How can an antibody cover a greasy patch while accommodating the charges around it? This site on a PqqD family protein from Rhodospirillum rubrum sets leucine, valine and aromatic side chains among acidic and basic ones, which are costly to bury without partners.

Target: MERRPDHSKDFAFMITLASRIAIRPGLMAREIDDEMVMMDIESGQYFTLDGVGTEVWRLLGQPIQVSTLGDRLMELYEGDRTAIDADLLRFLESLLEKRLIEIRP

Starting antibody Fv: VH: DVQLQESGPSLVKPSQTLSLTCSVTGDIDPLQKWSWIRKFPGNRLEYMGYVELVNVPTYNPSLKSRISITRDTSKNQYYLDLNSVTTEDTATYYCANWRPDYWGQGTLVTVSA VL: DIVLTQSPATLSVTPGNSVSLSCRASQSVSNKLHWYQQKSHESPRLLIKYASFLESGIPSRFSGSGSGTDFTLSINSVETEDFGMYFCQQRESDFFTFGGGTKLEIK

The two are predicted to dock like this:
Amino acid sequence: MERRPDHSKDFAFMITLASRIAIRPGLMAREIDDEMVMMDIESGQYFTLDGVGTEVWRLLGQPIQVSTLGDRLMELYEGDRTAIDADLLRFLESLLEKRLIEIRP
Amino acid sequence: DVQLQESGPSLVKPSQTLSLTCSVTGDIDPLQKWSWIRKFPGNRLEYMGYVELVNVPTYNPSLKSRISITRDTSKNQYYLDLNSVTTEDTATYYCANWRPDYWGQGTLVTVSA
Amino acid sequence: DIVLTQSPATLSVTPGNSVSLSCRASQSVSNKLHWYQQKSHESPRLLIKYASFLESGIPSRFSGSGSGTDFTLSINSVETEDFGMYFCQQRESDFFTFGGGTKLEIK
């Protein structure tokens, strides 16, 4: 029996297609050689993205609704919209957990 | 810890499509890129390609006309399809992460009439 | 394509002796050269990343050196568990490539 019973239940994403998200204001970011390097100004922690992750980060330059971000990815990449949305939601949840983005009202 | 397991046929006839599945378990990073690598008889390794976020692939140019690598995030699986195989495609096929840091156990696929 | 040439193709050694394995790149890969070991019936294992950084859990008798086009993997005091294939890999280009391998075998 697991000691964390809420993991045996369905997880709900904190971010949905309707969510509006933005880069957290306490970060510095620089693009170096097709990688995005981000630093939390107060803690000095570093984070990096590359490939498609860097492209998604570029699209977060202004606050944006997740469904709109999905629309932009459909313009850039071939693929199924449902698959793009699923990948996007998982990726954005990871950024939220690392405190790199925030949900805006 | 991440674990990778290849599955699929061990014998494929020439001109057919070789289709393999990699099942991933453990602490899966959503940013991870998933690759296929093969080892020929004679111990030569070939990096075949990888797939990343939103099913964006990057392929070895020597294979580009006949390879497809895709992922299904909902199943934590990714796939290799290699079309129009010949006996020269006989190899042990490994799934791995992008660089790679970790590999599956490998599966021997023989292409023979 | 960046071609990696490994030499020798086969290296026979008595346990306890030290060896060096060479990897030469057809063009500079700066420090983006990595070393893998593959023993019989096992999957490859990363040994050295970025030319000289030992992967966690790898014994300190392994070391790497070089930059640009010429790289060396050294094994100080070879142990019986070290026999197998050794491959270098470059990650400078988008199309990662491996060397042809060096087989380390018991003399």

Nothing here is measured: structures and outcomes alike are computed. Numbering is sequential along each chain, and binder residues are marked heavy or light. Each trial is compared with the parent sequence, the best design so far.

Would one anticipate heavy Leu31Phe/Arg99Lys to bind less well than the parent sequence?

Prediction: Yes, much weaker binding is anticipated. Heavy Leu31 in CDR-H1 rests against target Leu49 and Phe91, while heavy Arg99 in CDR-H3 has no stable partner. The variant cannot be placed reliably, leaving the cause unclear.

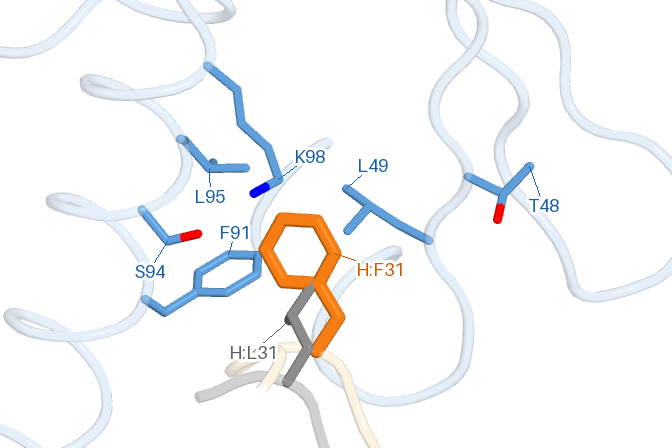
Heavy Leu31Phe, with the old side chain gray, the new one orange, and target residues including Leu49 and Phe91 blue. Throughout, dashed lines are the polar contacts of just the one model drawn; the discussion ignores those that don't recur across predictions.

For heavy Pro30Glu/Leu31Asp/Lys33Arg/Val56Pro, in which direction does binding change, if any?

Prediction: Sharply downward, with no dependable modelled pose. Originally, heavy Pro30 touches target Arg90, heavy Lys33 pairs with target Asp50, and heavy Val56 in CDR-H2 covers target Val52 and Tyr77. Putting an acid in heavy Leu31's greasy surroundings is one plausible cost.

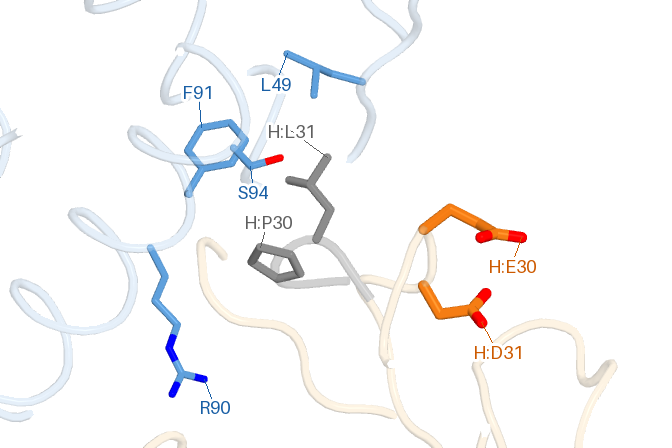
Heavy Pro30Glu/Leu31Asp, overlaid on the parent pose, with target Leu49, Arg90 and Phe91.

Is heavy Leu31Trp/Glu52Asn a better, worse or equivalent binder?

Prediction: A far worse binder is expected. Beyond changing the leucine, this alters heavy Glu52 in CDR-H2, which hydrogen-bonds to target Val52's backbone. No convincing complex emerges, and either swap could be responsible.

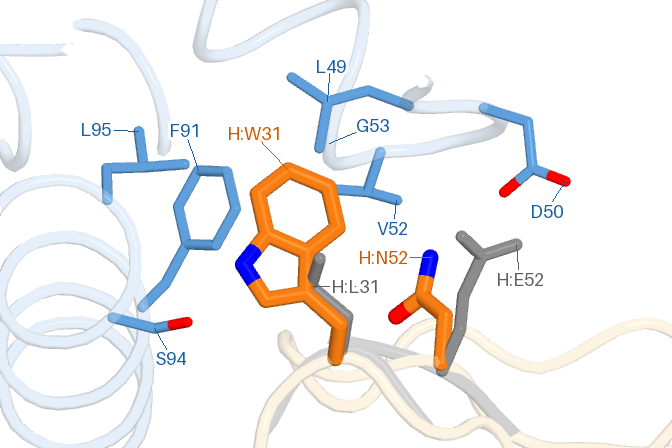
Heavy Leu31Trp/Glu52Asn, overlaid on the parent pose, with target Leu49, Val52 and Phe91.

Is heavy Pro30Ile/Leu53Arg likely to strengthen binding?

Prediction: No, it probably weakens it greatly. Heavy Leu53 in CDR-H2 nestles against target Val52, Asp87 and Phe91. The variant's placement is uncertain, but arginine's charge may suit this largely nonpolar spot poorly despite the nearby acid.

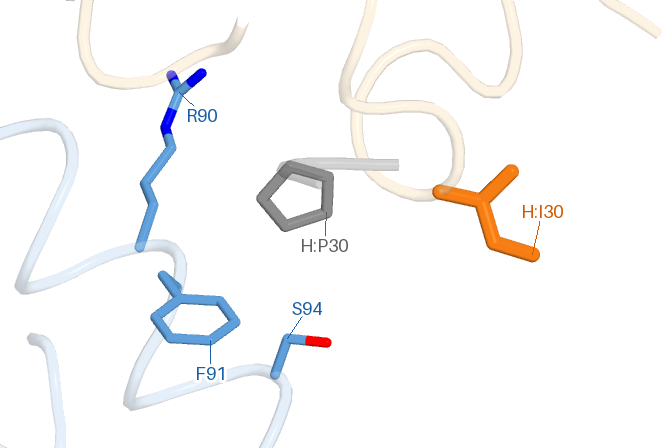
Heavy Pro30Ile, overlaid on the parent pose, with target Arg90, Phe91 and Ser94.

Might you tell me whether heavy Lys33Arg/Leu53Ile makes a weaker binder?

Prediction: Yes, a much weaker one in the model, with no trustworthy pose. Charge and greasiness are conserved, so shape may matter, either at the salt bridge to target Asp50 or in the packing against target Val52 and Phe91.

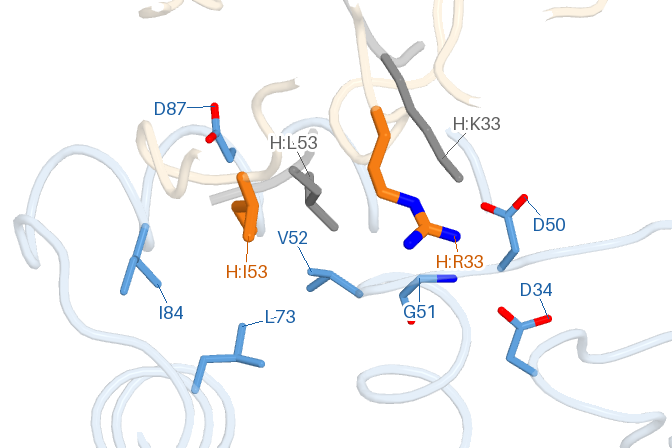
Heavy Lys33Arg/Leu53Ile with target Asp50, Val52 and Asp87.

How would you describe the impact of heavy Pro30Ile/Val54Ile on binding?

Prediction: Positive, most likely, and both swaps carry forward. Heavy Ile54 in CDR-H2 keeps valine's contacts with target Tyr77 and Ile84 and its backbone hydrogen bond to target Asp87, while also reaching target Val52 and Leu73. Heavy Ile30 touches target Phe91 as well as Arg90. Fuller hydrophobic packing plausibly outweighs a lost hydrogen bond from heavy Asn76 to target Arg90.

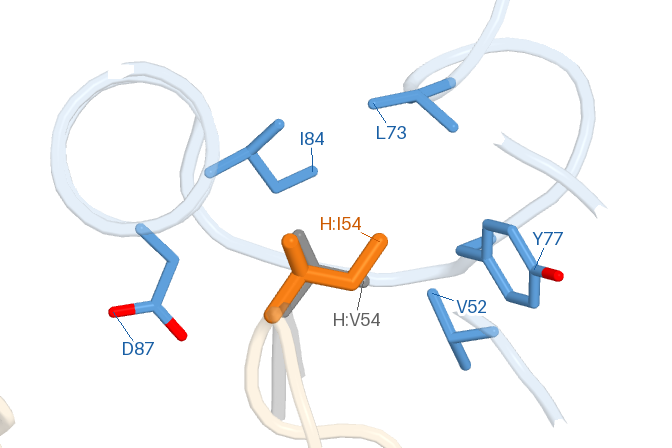
Heavy Val54Ile among target Val52, Leu73, Tyr77 and Ile84.

Would one anticipate heavy Leu31Tyr/Gln32His/Lys33Arg/Arg99Lys to bind less well than the parent sequence?

Prediction: No; one would anticipate better binding, and all four are kept. The pose shifts, and heavy Tyr31 lies against target Arg90, Phe91 and Ser94. Previously unengaged positions join in: heavy His32 touches target Thr48 and hydrogen-bonds to target Asp50, while heavy Lys99 pairs with target Glu35. At heavy 33, a backbone hydrogen bond replaces the salt bridge to target Asp50.

Elsewhere, heavy Asp29 pairs with target Lys98 and heavy Trp98 hydrogen-bonds to target Asp50, though heavy Ile30 loses its packing. The wider polar network may explain the gain, but no single swap can be credited.

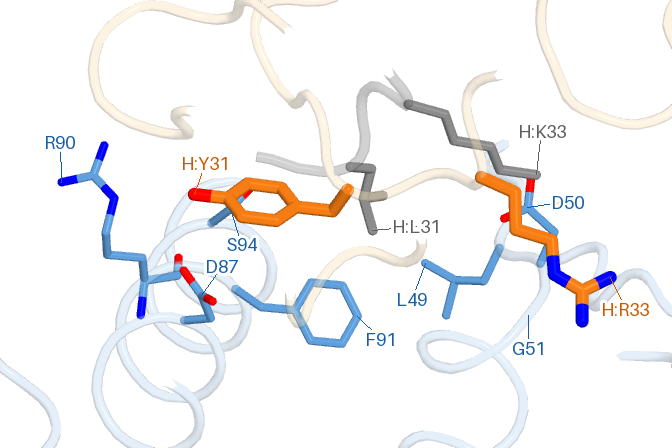
Heavy Leu31Tyr/Lys33Arg with target Asp50, Arg90, Phe91 and Ser94.

For heavy Asn55Gly/Trp98Gly, which way does binding move, if at all?

Prediction: Downward; computed binding deteriorates greatly. Heavy 55 in CDR-H2 only grazes target Asp87 before and after. Glycine at heavy 98 in CDR-H3 gives up tryptophan's packing and hydrogen bond with target Asp50, and heavy Tyr31 leaves target Arg90. Two new glycines may also loosen the loops.

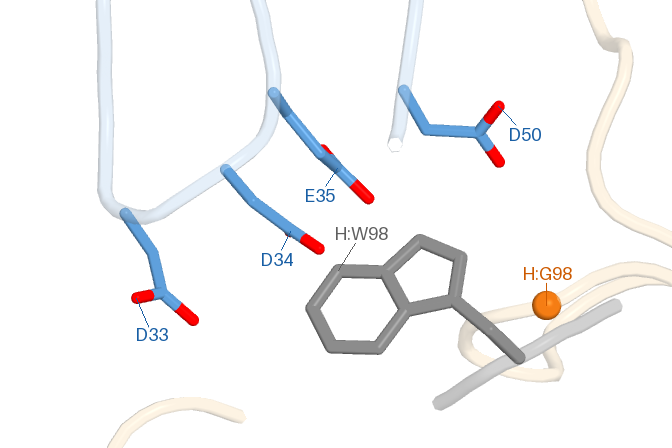
Heavy Trp98Gly with target Asp33, Asp34, Glu35 and Asp50.

How does heavy Trp34Asn/Trp98Gly rate: better, worse or equivalent?

Prediction: A better binder is expected, and it becomes the parent sequence. Heavy 34 in CDR-H1 makes no lasting contact either way, and heavy Gly98 merely brushes target Asp50. However, heavy Arg33 gains a salt bridge to target Asp34, and heavy His32 meets target Leu49 and moves its hydrogen bond from target Asp50 to Thr48. Heavy Tyr31 loses target Arg90 and Ser94.

Removing two bulky rings may let CDR-H1 resettle. Since the previous trial shares heavy Trp98Gly, the accompanying swap evidently matters.

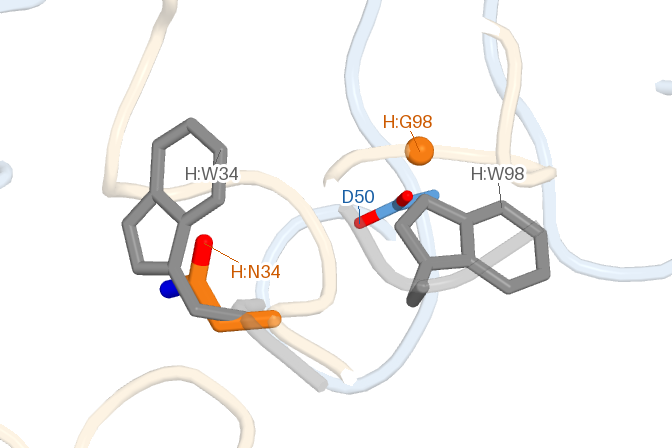
Heavy Trp34Asn/Trp98Gly near target Asp50, with the old binder overlaid on the new pose.

Is heavy Arg33His/Leu53Thr/Ile54Val with light Tyr50Arg likely to strengthen binding?

Prediction: No, it probably weakens it severely, and no reliable pose remains. The swaps remove the arginine paired with target Asp34, shrink two hydrophobic side chains, and replace light Tyr50 in CDR-L2, which contacts target Ile32 and Asp33 and hydrogen-bonds to target Glu35. Any could contribute.

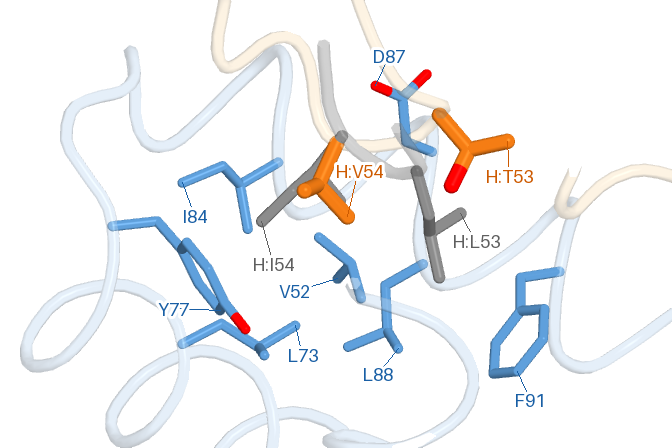
Heavy Leu53Thr/Ile54Val with target Val52, Leu73, Ile84 and Phe91.

Could you tell me whether heavy Tyr31Lys/Val56Ile/Gly98Lys with light Tyr50Phe makes a weaker binder?

Prediction: Yes, a far weaker one as modelled. In a shifted pose, heavy 31 trades target Phe91 for Leu49, heavy 56 keeps target Tyr77 but loses Val52, and heavy Lys98 finds no steady partner. Light Phe50, lacking the hydroxyl, loses the hydrogen bond to target Glu35. Both tyrosines may be missed.

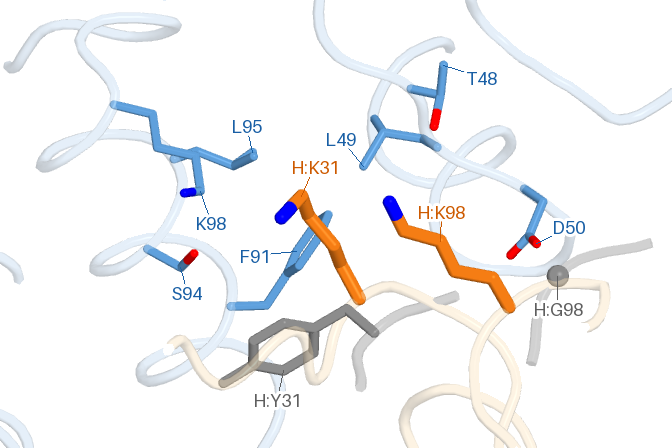
Heavy Tyr31Lys/Gly98Lys with target Leu49, Asp50 and Phe91.

What impact would heavy Thr58Leu with light Asp94Gly have on binding?

Prediction: Strongly negative, most likely. Neither position, in CDR-H2 and CDR-L3 respectively, steadily touches the target before or after. The effect may be indirect: light Arg91 loses its salt bridge to target Asp33, and light Tyr50 its packing against target Glu35.

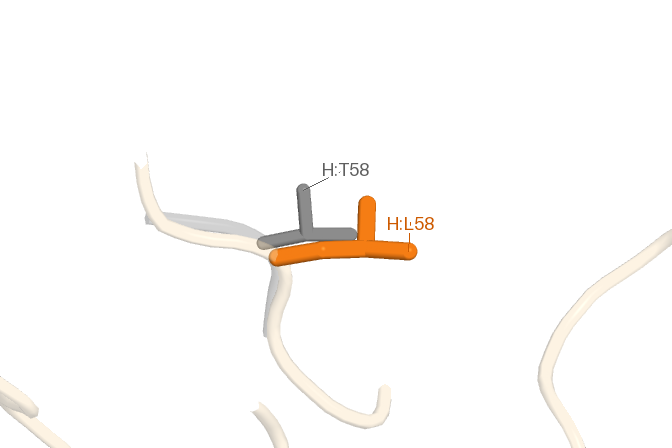
Heavy Thr58Leu, with no target residue close enough to draw.

Would one anticipate heavy Pro57Ile/Pro100Leu to bind less well than the parent sequence?

Prediction: Yes, much weaker binding is anticipated. Neither old nor new residues engage the target, yet the same light-chain contacts disappear. Proline restricts the backbone, so these two may help shape CDR-H2 and CDR-H3.

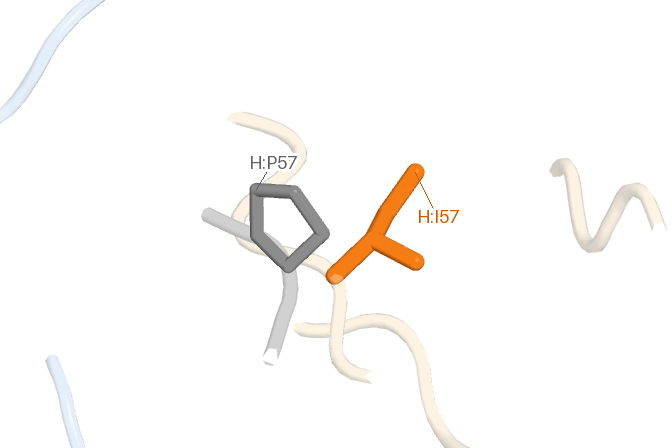
Heavy Pro57Ile, with no target residue within drawing range.

For heavy Asp101Tyr with light Phe95Pro, what is the direction of any change in binding?

Prediction: Steeply downward in the model. Heavy 101 in CDR-H3 gains only a glancing contact with target Glu35, and light 95 in CDR-L3 stays unengaged. The pose shifts, parting heavy Ile54 from target Leu73 and breaking the salt bridge from heavy framework Arg71 to target Asp87, which may explain the loss.

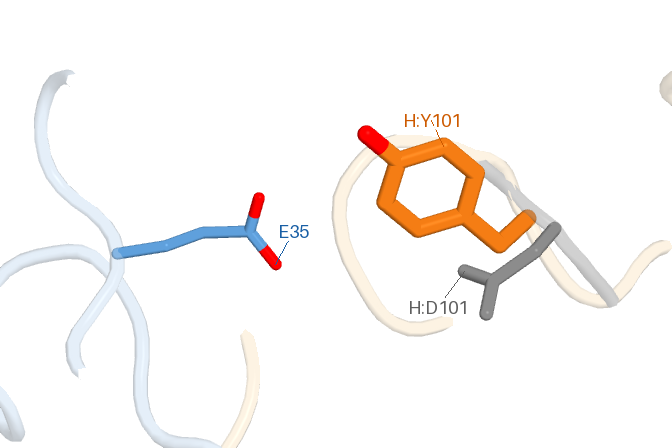
Heavy Asp101Tyr near target Glu35.

Is heavy Asp29Ile with light Lys32Ile better, worse or equivalent?

Prediction: A better binder is expected, and both swaps stay. Each removes a salt bridge: heavy Asp29 in CDR-H1 to target Lys98, and light Lys32 in CDR-L1 to target Asp33. The isoleucines make little or no contact, but the pose shifts. Heavy Ile30 regains target Phe91, and heavy Tyr31 gains target Leu49 and a backbone-to-backbone hydrogen bond with target Asp50, while heavy Val56 leaves target Val52 and Tyr77. Closer seating of CDR-H1 may repay the losses.

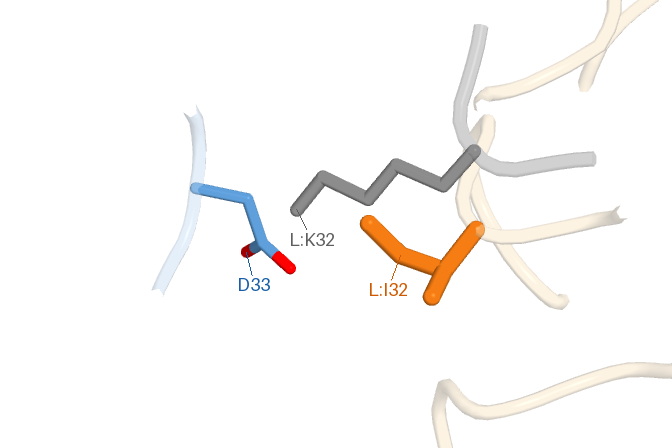
Light Lys32Ile near target Asp33.

This variant is the overall best, predicted to bind far better than the start.

Final sequence: VH: DVQLQESGPSLVKPSQTLSLTCSVTGDIIIYHRNSWIRKFPGNRLEYMGYVELINVPTYNPSLKSRISITRDTSKNQYYLDLNSVTTEDTATYYCANGKPDYWGQGTLVTVSA VL: DIVLTQSPATLSVTPGNSVSLSCRASQSVSNILHWYQQKSHESPRLLIKYASFLESGIPSRFSGSGSGTDFTLSINSVETEDFGMYFCQQRESDFFTFGGGTKLEIK

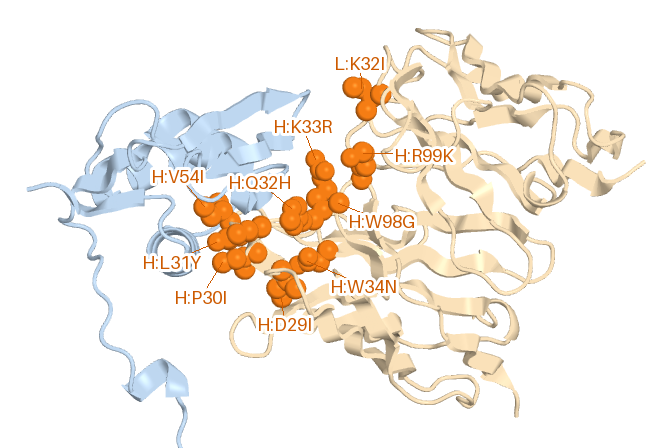
The final complex, target pale blue and binder pale orange, with side chains changed from the start as orange spheres.

What does this target want from a binder?

The predictions favor hydrophobic side chains at heavy 30, 53 and 54 (isoleucine, leucine and isoleucine), with tyrosine at heavy 31, together covering target Leu49, Val52, Leu73, Ile84 and Phe91. Around them, they favor hydrogen-bond donors and positive charges: heavy His32 at target Thr48, heavy Arg33 at target Asp34 and Asp50, heavy Lys99 and light Tyr50 at target Glu35, light Arg91 at target Asp33 and Asp34, and heavy Arg71 at target Asp87.

They discourage charge at heavy 31 or 53, trimming the hydrophobic core, and assuming that loop residues without contacts are free to change, though not every salt bridge needs preserving. Because every trial combines swaps, each single-position preference remains an inference.